# Sequence variants of a minibinder against a guanylate cyclase domain-containing protein

The target was a guanylate cyclase domain-containing protein from Flavobacteriaceae.

Target sequence: MNDISKIVELVEDYLLGDNSFPVRIREKREIKQDEFEILKKGIEKLCDYYKEEDFIPKRIALCFVDISNFFFVPNLSYSESEIERFEDYGIALSELGNKLFSKQSIR

Starting binder sequence: SVALQREAQELLEYVESLGVPRSYNMVVVKFGKIDAHFKQEIGDILARDDLSDAEKAAAVADADKKYFNYKIRFAKKIIARIKNQ

This is the structural model for those sequences.
């Protein structure tokens, strides 16, 4: 119980908070690949925890609303490689959201 | 360019043919957002009074290439994800 609550806080911190990836992208602040991997692993633990459940807490669901749009920033002066990396992050998070909100096994 | 537009459209149709509705919808939605940014950037370029007609034409061509290449790359990423599932 407390372990899952800390994972929810970590996911919120990376996706909704003042130091979140969407905010950092807009502010031209660094996003390290290992930070993104930590976020992915956290979401994967949420997927395992909720995979047999009929509902998801609203605070978790809010993290994924329009998630790929926050990583699509063609109007900000990023290099092509950074734009591609951010798009990969958005795709991965969208797939994890689909897995999280589905009741079946999606590999 | 017409060639890039055609390629993007063909890839969209190919994504649809793969039979994964959520993935197809993701590409449709992203293409719509790319189109909106392209239209906005074109409008901004044409509204500039500090650019010559030639400079505007070059900037429009660059924007066209940028946004349609983005569509193509995005569709290809989704296709790869579908085939790896």
């Amino acid at each position: 119980m407390n372990d899952i609550s800390k994972i929810v806080e970590l996911v919120e911190d990376y996706l909704l908070g003042d130091n979140s990836f969407p905010v950092r992208i807009r502010e031209k602040r660094e996003i390290k690949q290992d930070e993104f991997e930590i976020l992915k692993k956290g979401i994967e633990k949420l997927c395992d925890y909720y995979k047999e459940e009929d509902f998801i807490p609203k605070r978790i669901a809010l993290c994924f609303v329009d998630i790929s749009n926050f990583f699509f920033v063609p109007n900000l002066s990023y290099s092509e490689s950074e734009i591609e990396r951010f798009e990969d992050y958005g795709i991965a998070l969208s797939e994890l959201g689909n897995k999280l909100f589905s009741k079946q096994s999606i590999r | 360019s017409v060639a890039l537009q055609r390629e993007a459209q063909e890839l969209l149709e190919y994504v649809e043919s793969l039979g994964v509705p959520r993935s197809y919808n993701m590409v449709v939605v992203k293409f719509g957002k790319i189109d909106a940014h392209f239209k906005q950037e074109i409008g901004d370029i044409l509204a500039r009074d500090d650019l010559s007609d030639a400079e505007k034409a070059a900037a429009v061509a660059d924007a066209d290439k940028k946004y349609f290449n983005y569509k193509i790359r995005f569709a290809k990423k989704i296709i790869a994800r579908i085939k790896n599932q």

All structures, and all effects of mutation on binding, were computed rather than measured.

1. The first design changed binder lysine 66 to methionine and arginine 81 to tyrosine, a pair predicted to be severely damaging. In the parent sequence, Arg81 of helix 3 lay against target Ile91 and formed a salt bridge with target Glu95, whereas Lys66 only grazed target Pro74. The variant could not be placed reliably on the target. Tyrosine lacks arginine's positive charge, making position 81 the likelier cause, although neither mutation was tested alone.

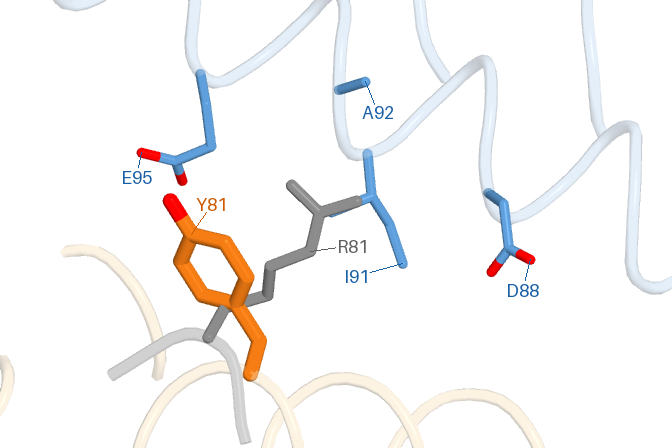
Binder arginine 81 to tyrosine beside target Asp88, Ile91, Ala92 and Glu95, with the old side chain gray, the new one orange and target residues blue. Dashes in these pictures mark polar contacts in a single prediction; a bond that most other predictions lack is treated as absent in the text.

2. Mutating lysine 30 to glutamine and aspartate 35 to methionine, both in binder helix 2, was predicted to be strongly damaging. Lys30 had touched target Phe72 and paired with target Glu87, while Asp35 had no stable contact across the interface. No dependable complex emerged, so the contacts could not show whether one mutation or the combination was responsible.

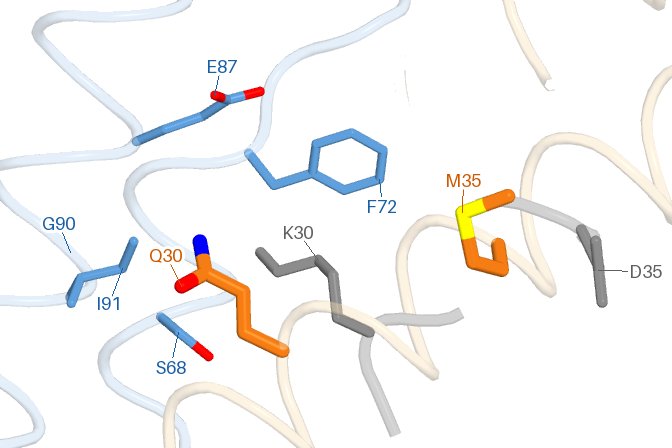
Binder lysine 30 to glutamine and aspartate 35 to methionine, with target Ser68, Phe72, Glu87 and Ile91.

3. In binder helix 3, isoleucine 78 to valine with arginine 81 to isoleucine was predicted to be highly damaging. Both original side chains had rested on target Ile91, and the variant had no trustworthy bound position. The shorter replacements probably covered that hydrophobic residue less well, and isoleucine could not maintain the salt bridge to target Glu95.

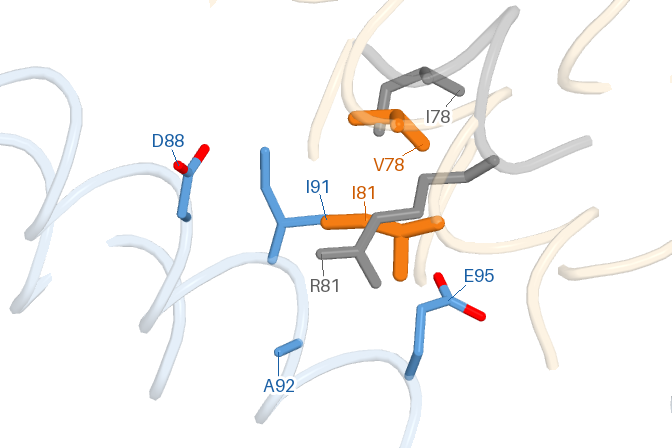
Binder isoleucine 78 to valine and arginine 81 to isoleucine, near target Asp88, Ile91 and Glu95.

4. The same binder positions were mutated differently, isoleucine 78 to histidine and arginine 81 to lysine, with an effect predicted to be severely damaging. No reliable model showed what became of the contacts with target Ile91 and Glu95. Lysine preserved the positive charge, so charge at position 81 was not enough in this pairing. Arginine's longer reach, the nonpolar surface of Ile78, or both may have mattered.

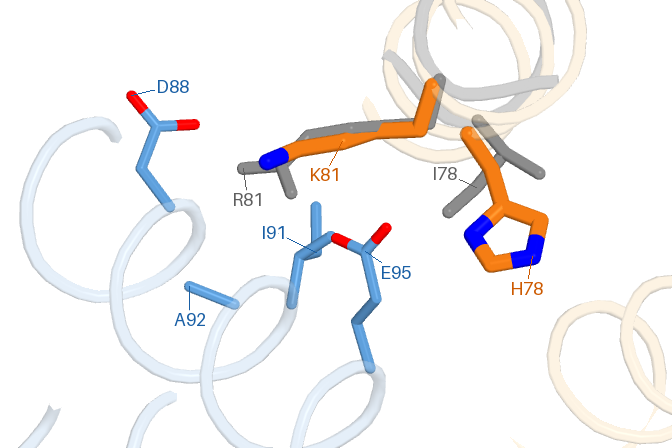
Binder isoleucine 78 to histidine and arginine 81 to lysine, near target Asp88, Ile91 and Glu95.

5. Arginine 73 to phenylalanine and phenylalanine 74 to tyrosine, in binder helix 3, were predicted to be tolerated. Phe73 gave up a salt bridge to target Glu84 but lay against that residue and target Glu87. Tyr74 kept the ring's contacts with target Glu87 and Ile91, while binder Arg81 lost its packing against target Glu95. The charge at position 73 thus seemed dispensable here. With no clear gain, the parent sequence was retained.

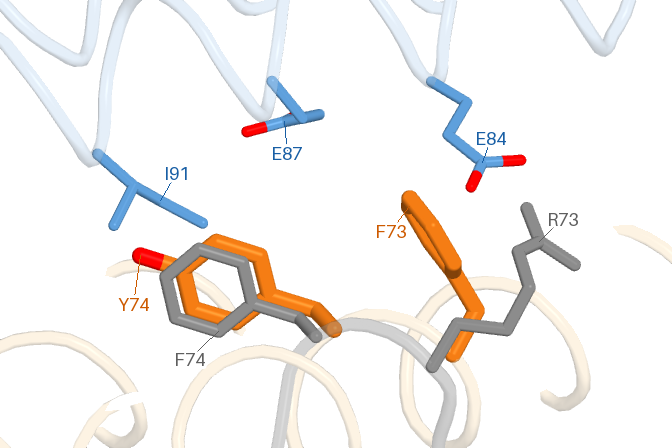
Binder arginine 73 to phenylalanine and phenylalanine 74 to tyrosine, with target Glu84, Glu87 and Ile91.

6. A design combining binder arginine 22 to leucine with lysine 77 to tryptophan was predicted to be very damaging. Arg22 in helix 2 had hydrogen-bonded to target Asn98. Lys77 in helix 3 had lain across target Ile91 while bridging target Glu84 and Asp88, a setting well suited to a hydrocarbon stem with a charged tip. Losing these polar interactions, or adding tryptophan's bulk, could explain why no convincing complex formed.

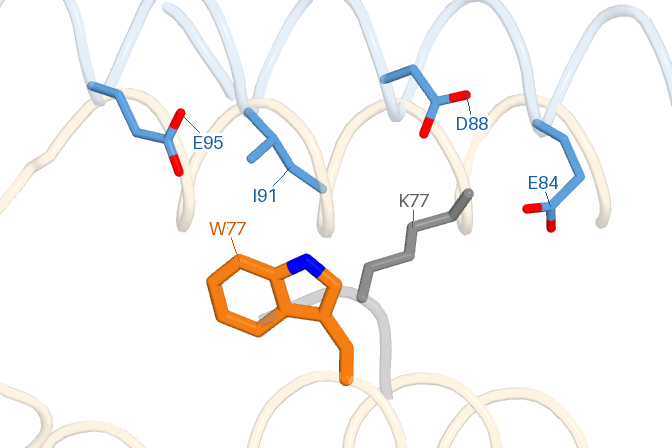
Binder lysine 77 to tryptophan, overlaid on the parent's pose, with target Glu84, Asp88, Ile91 and Glu95.

7. Changing binder lysine 33 to valine and phenylalanine 74 to tyrosine was predicted to be advantageous, and this design became the parent sequence. Lys33 in helix 2 had hydrogen-bonded to target Asn69 and touched target Phe72, whereas Val33 simply sat against Asn69. Tyr74 stayed on target Ile91 but left target Glu87. Binder Tyr70 shifted its packing from Glu87 to target Glu80, gaining a hydrogen bond there, and binder Arg73 moved its salt bridge from target Glu84 to Glu80. Since Tyr74 had brought no evident gain in design 5, the compact valine was a plausible contributor, but neither design isolated a mutation.

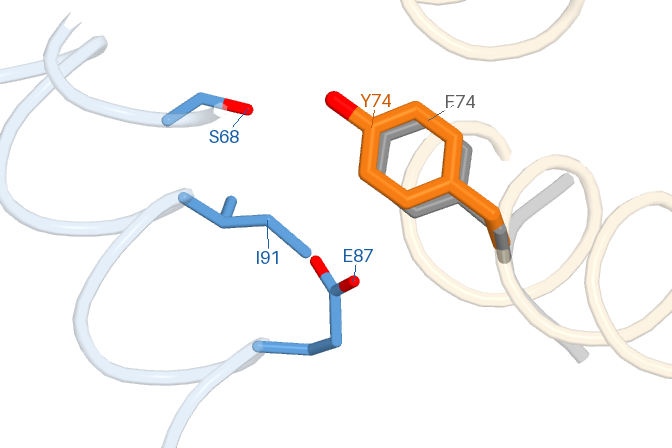
Binder phenylalanine 74 to tyrosine, with target Ser68, Glu87 and Ile91.

8. Tyrosine 74 to asparagine and arginine 81 to glutamate, in binder helix 3, were together predicted to be severely damaging. Both parent residues had covered target Ile91, and the variant found no credible binding position. Asparagine removed the aromatic surface, while glutamate put a negative charge where arginine had paired with target Glu95. Poorer packing and charge repulsion were both reasonable explanations.

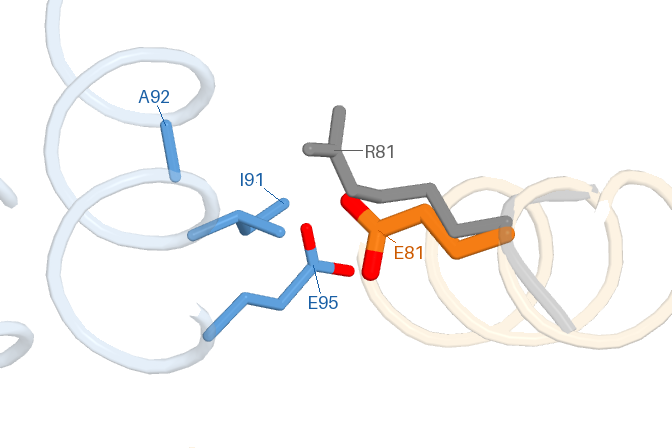
Binder arginine 81 to glutamate, overlaid on the parent's pose, with target Ile91, Ala92 and Glu95.

9. The binder mutations isoleucine 34 to valine and lysine 77 to arginine were predicted to be damaging. Val34 in helix 2 still touched target Phe72. Arg77 kept the salt bridge to target Asp88 and the contact with target Ile91, but no longer engaged target Glu84. Binder Tyr70 also lost its hold on target Pro74 and Glu80. Although both mutations conserved chemical character, the altered shapes apparently disturbed the fit.

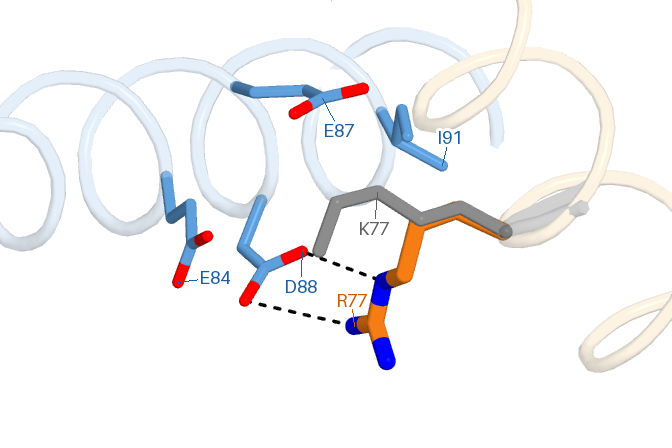
Binder lysine 77 to arginine, among target Glu84, Glu87, Asp88 and Ile91.

10. For binder arginine 22 to tyrosine with tyrosine 70 to lysine, the predicted effect was strongly damaging. Arg22 had touched target Asn98, and Tyr70 in helix 3 had nestled among target Phe72, Pro74 and Ile83 while hydrogen-bonding to target Glu80. The variant's placement was uncertain. A flexible, charged lysine was probably a poor substitute for a ring in that largely nonpolar patch, though position 22 may also have contributed.

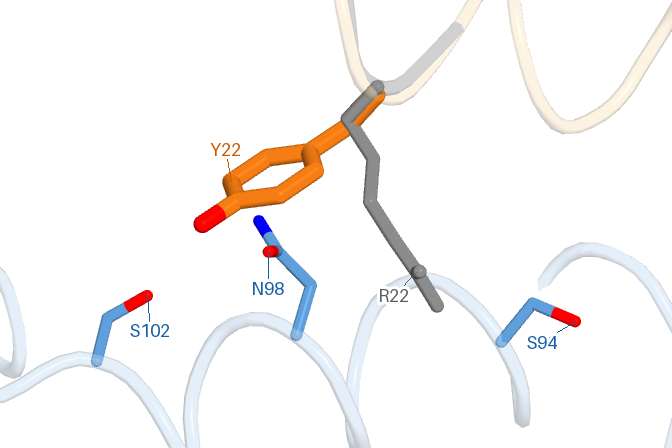
Binder arginine 22 to tyrosine, overlaid on the parent's pose, with target Ser94, Asn98 and Ser102.

11. Pairing binder lysine 30 to serine with lysine 77 to arginine was predicted to be highly damaging, and gave no reliable complex. Lys30 had reached target Ser68, Phe72 and Glu87, and Lys77 had bridged target Glu84 and Asp88. Design 9 had also carried Arg77 and suffered less, which suggested an added cost from serine, perhaps because it was too short to span Ser68 and Glu87.

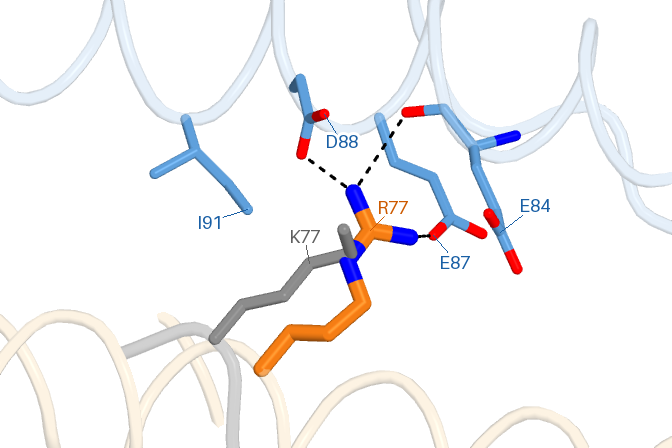
Binder lysine 77 to arginine, shown with target Glu84, Glu87, Asp88 and Ile91.

12. Lysine 30 to glutamine and isoleucine 42 to alanine, in binder helix 2, were predicted to be strongly advantageous, giving a new parent sequence. Gln30 kept the hydrogen bond to target Ser68, replaced the salt bridge to target Glu87 with a hydrogen bond, and left target Phe72. Binder Tyr67 gained contact with Phe72, and binder Met26 with target Ile91 and Glu95, while binder Arg73 lost its bridge to target Glu80. Position 42 had no lasting target contact before or after, so any effect there was presumably indirect. The same glutamine had fared badly in design 2, suggesting that the accompanying mutation or the surrounding sequence mattered greatly.

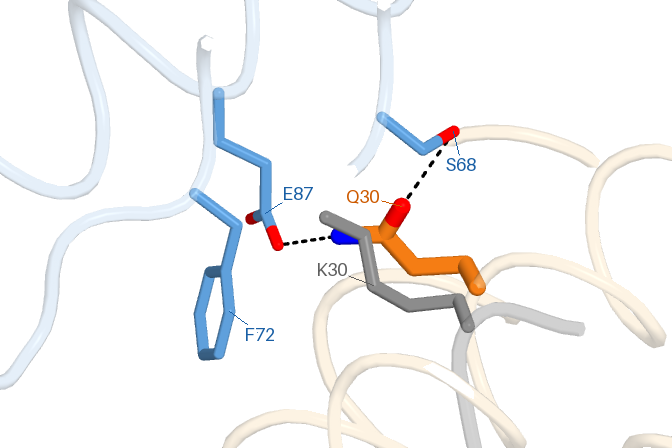
Binder lysine 30 to glutamine, with target Ser68, Phe72 and Glu87.

13. Binder methionine 26 to tyrosine plus arginine 73 to proline was predicted to be severely damaging. Met26 in helix 2 had fitted against target Ile91, Ser94 and Glu95, and Arg73 had formed salt bridges with target Glu84 and Glu87. The variant had no well-defined bound arrangement. Because phenylalanine had been tolerated at position 73, distortion of helix 3 by proline seemed likelier than charge loss as a cause. A rigid tyrosine may also have fitted poorly in place of the flexible methionine.

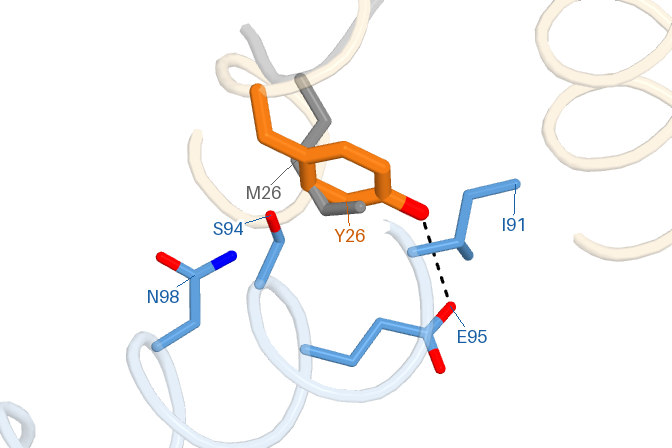
Binder methionine 26 to tyrosine, near target Ile91, Ser94, Glu95 and Asn98.

14. A design with binder valine 33 to isoleucine and alanine 57 to glutamate was predicted to be tolerated. Ile33 met target Ser68, Asn69 and Phe72 just as valine had, although binder Gln30 lost its hydrogen bond to Ser68. Position 57 in helix 3 made no persistent target contact in either form. The extra carbon at position 33 appeared to add little, and neither mutation was carried forward.

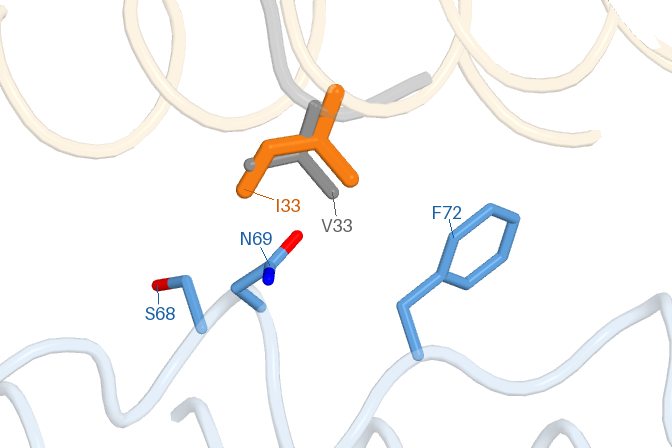
Binder valine 33 to isoleucine, beside target Ser68, Asn69 and Phe72.

15. Mutating binder glutamine 30 to arginine and lysine 77 to histidine was predicted to be very damaging. Gln30 had hydrogen-bonded to target Ser68 and Glu87, a site that arginine may have crowded. Histidine, shorter than lysine and mostly uncharged at neutral pH, was unlikely to sustain the bridges to target Glu84 and Asp88. Without a dependable complex, both explanations remained tentative.

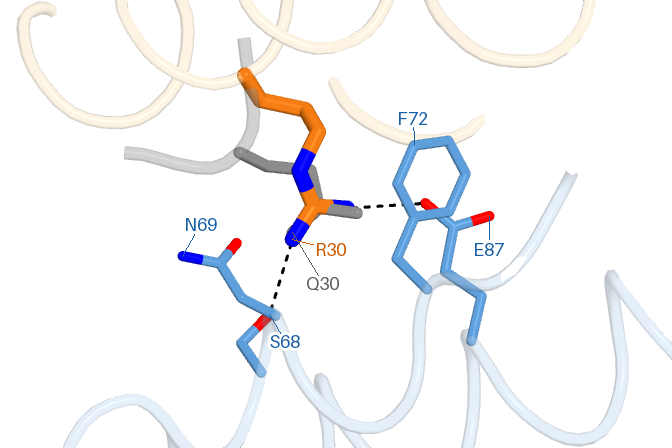
Binder glutamine 30 to arginine, with target Ser68, Asn69, Phe72 and Glu87.

16. In binder helix 2, valine 29 to lysine and lysine 39 to asparagine were predicted to be tolerated. Residue 29 only brushed target Ser68 in either form, and residue 39 never engaged the target steadily. Their peripheral placement probably explained the lack of effect, and the parent sequence was unchanged.

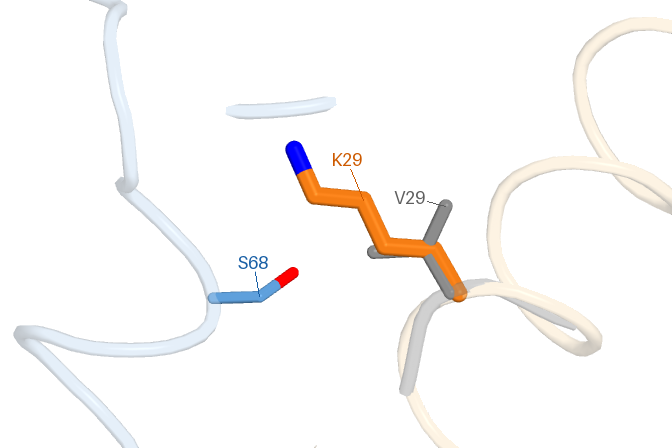
Binder valine 29 to lysine, near target Ser68.

Design 12 was the best overall and was predicted to bind far better than the starting sequence. It carried lysine 30 to glutamine, lysine 33 to valine, isoleucine 42 to alanine and phenylalanine 74 to tyrosine.

Final binder sequence: SVALQREAQELLEYVESLGVPRSYNMVVVQFGVIDAHFKQEAGDILARDDLSDAEKAAAVADADKKYFNYKIRYAKKIIARIKNQ

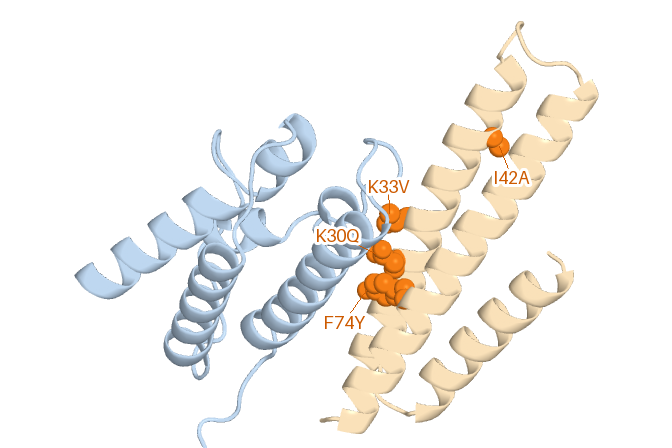
The whole final complex, with the target pale blue, the binder pale orange and the side chains that differ from the start as orange spheres.

The predictions favored a binder that covered two hydrophobic areas of the target while satisfying the nearby acidic residues. Around target Phe72 and Pro74, this meant branched aliphatic side chains at binder positions 33 and 34 and the rings of binder His37, Tyr67 and Tyr70, the last also hydrogen-bonding to target Glu80. Around target Ile91, it meant binder Met26, an aromatic residue at position 74, and Ile78. Long, positively charged side chains served both needs: binder Lys77 and Arg81 lay over Ile91, with Lys77 bridging target Glu84 and Asp88 and Arg81 bridging target Glu95. Binder position 30 suited a polar side chain able to reach target Ser68 and Glu87, with glutamine favored only in the context of design 12. Binder Arg22 extended the interface to target Asn98 and Ser102.

The predictions disfavored every design that replaced binder Lys77 or Arg81, even when charge was conserved. They also argued against losing the rings at binder positions 70 and 74, placing serine or arginine at 30, or putting proline within helix 3, although each warning rested on paired mutations. There was more latitude at binder positions 29, 39 and 57, and for phenylalanine at 73, where the mutations tried left predicted binding about the same.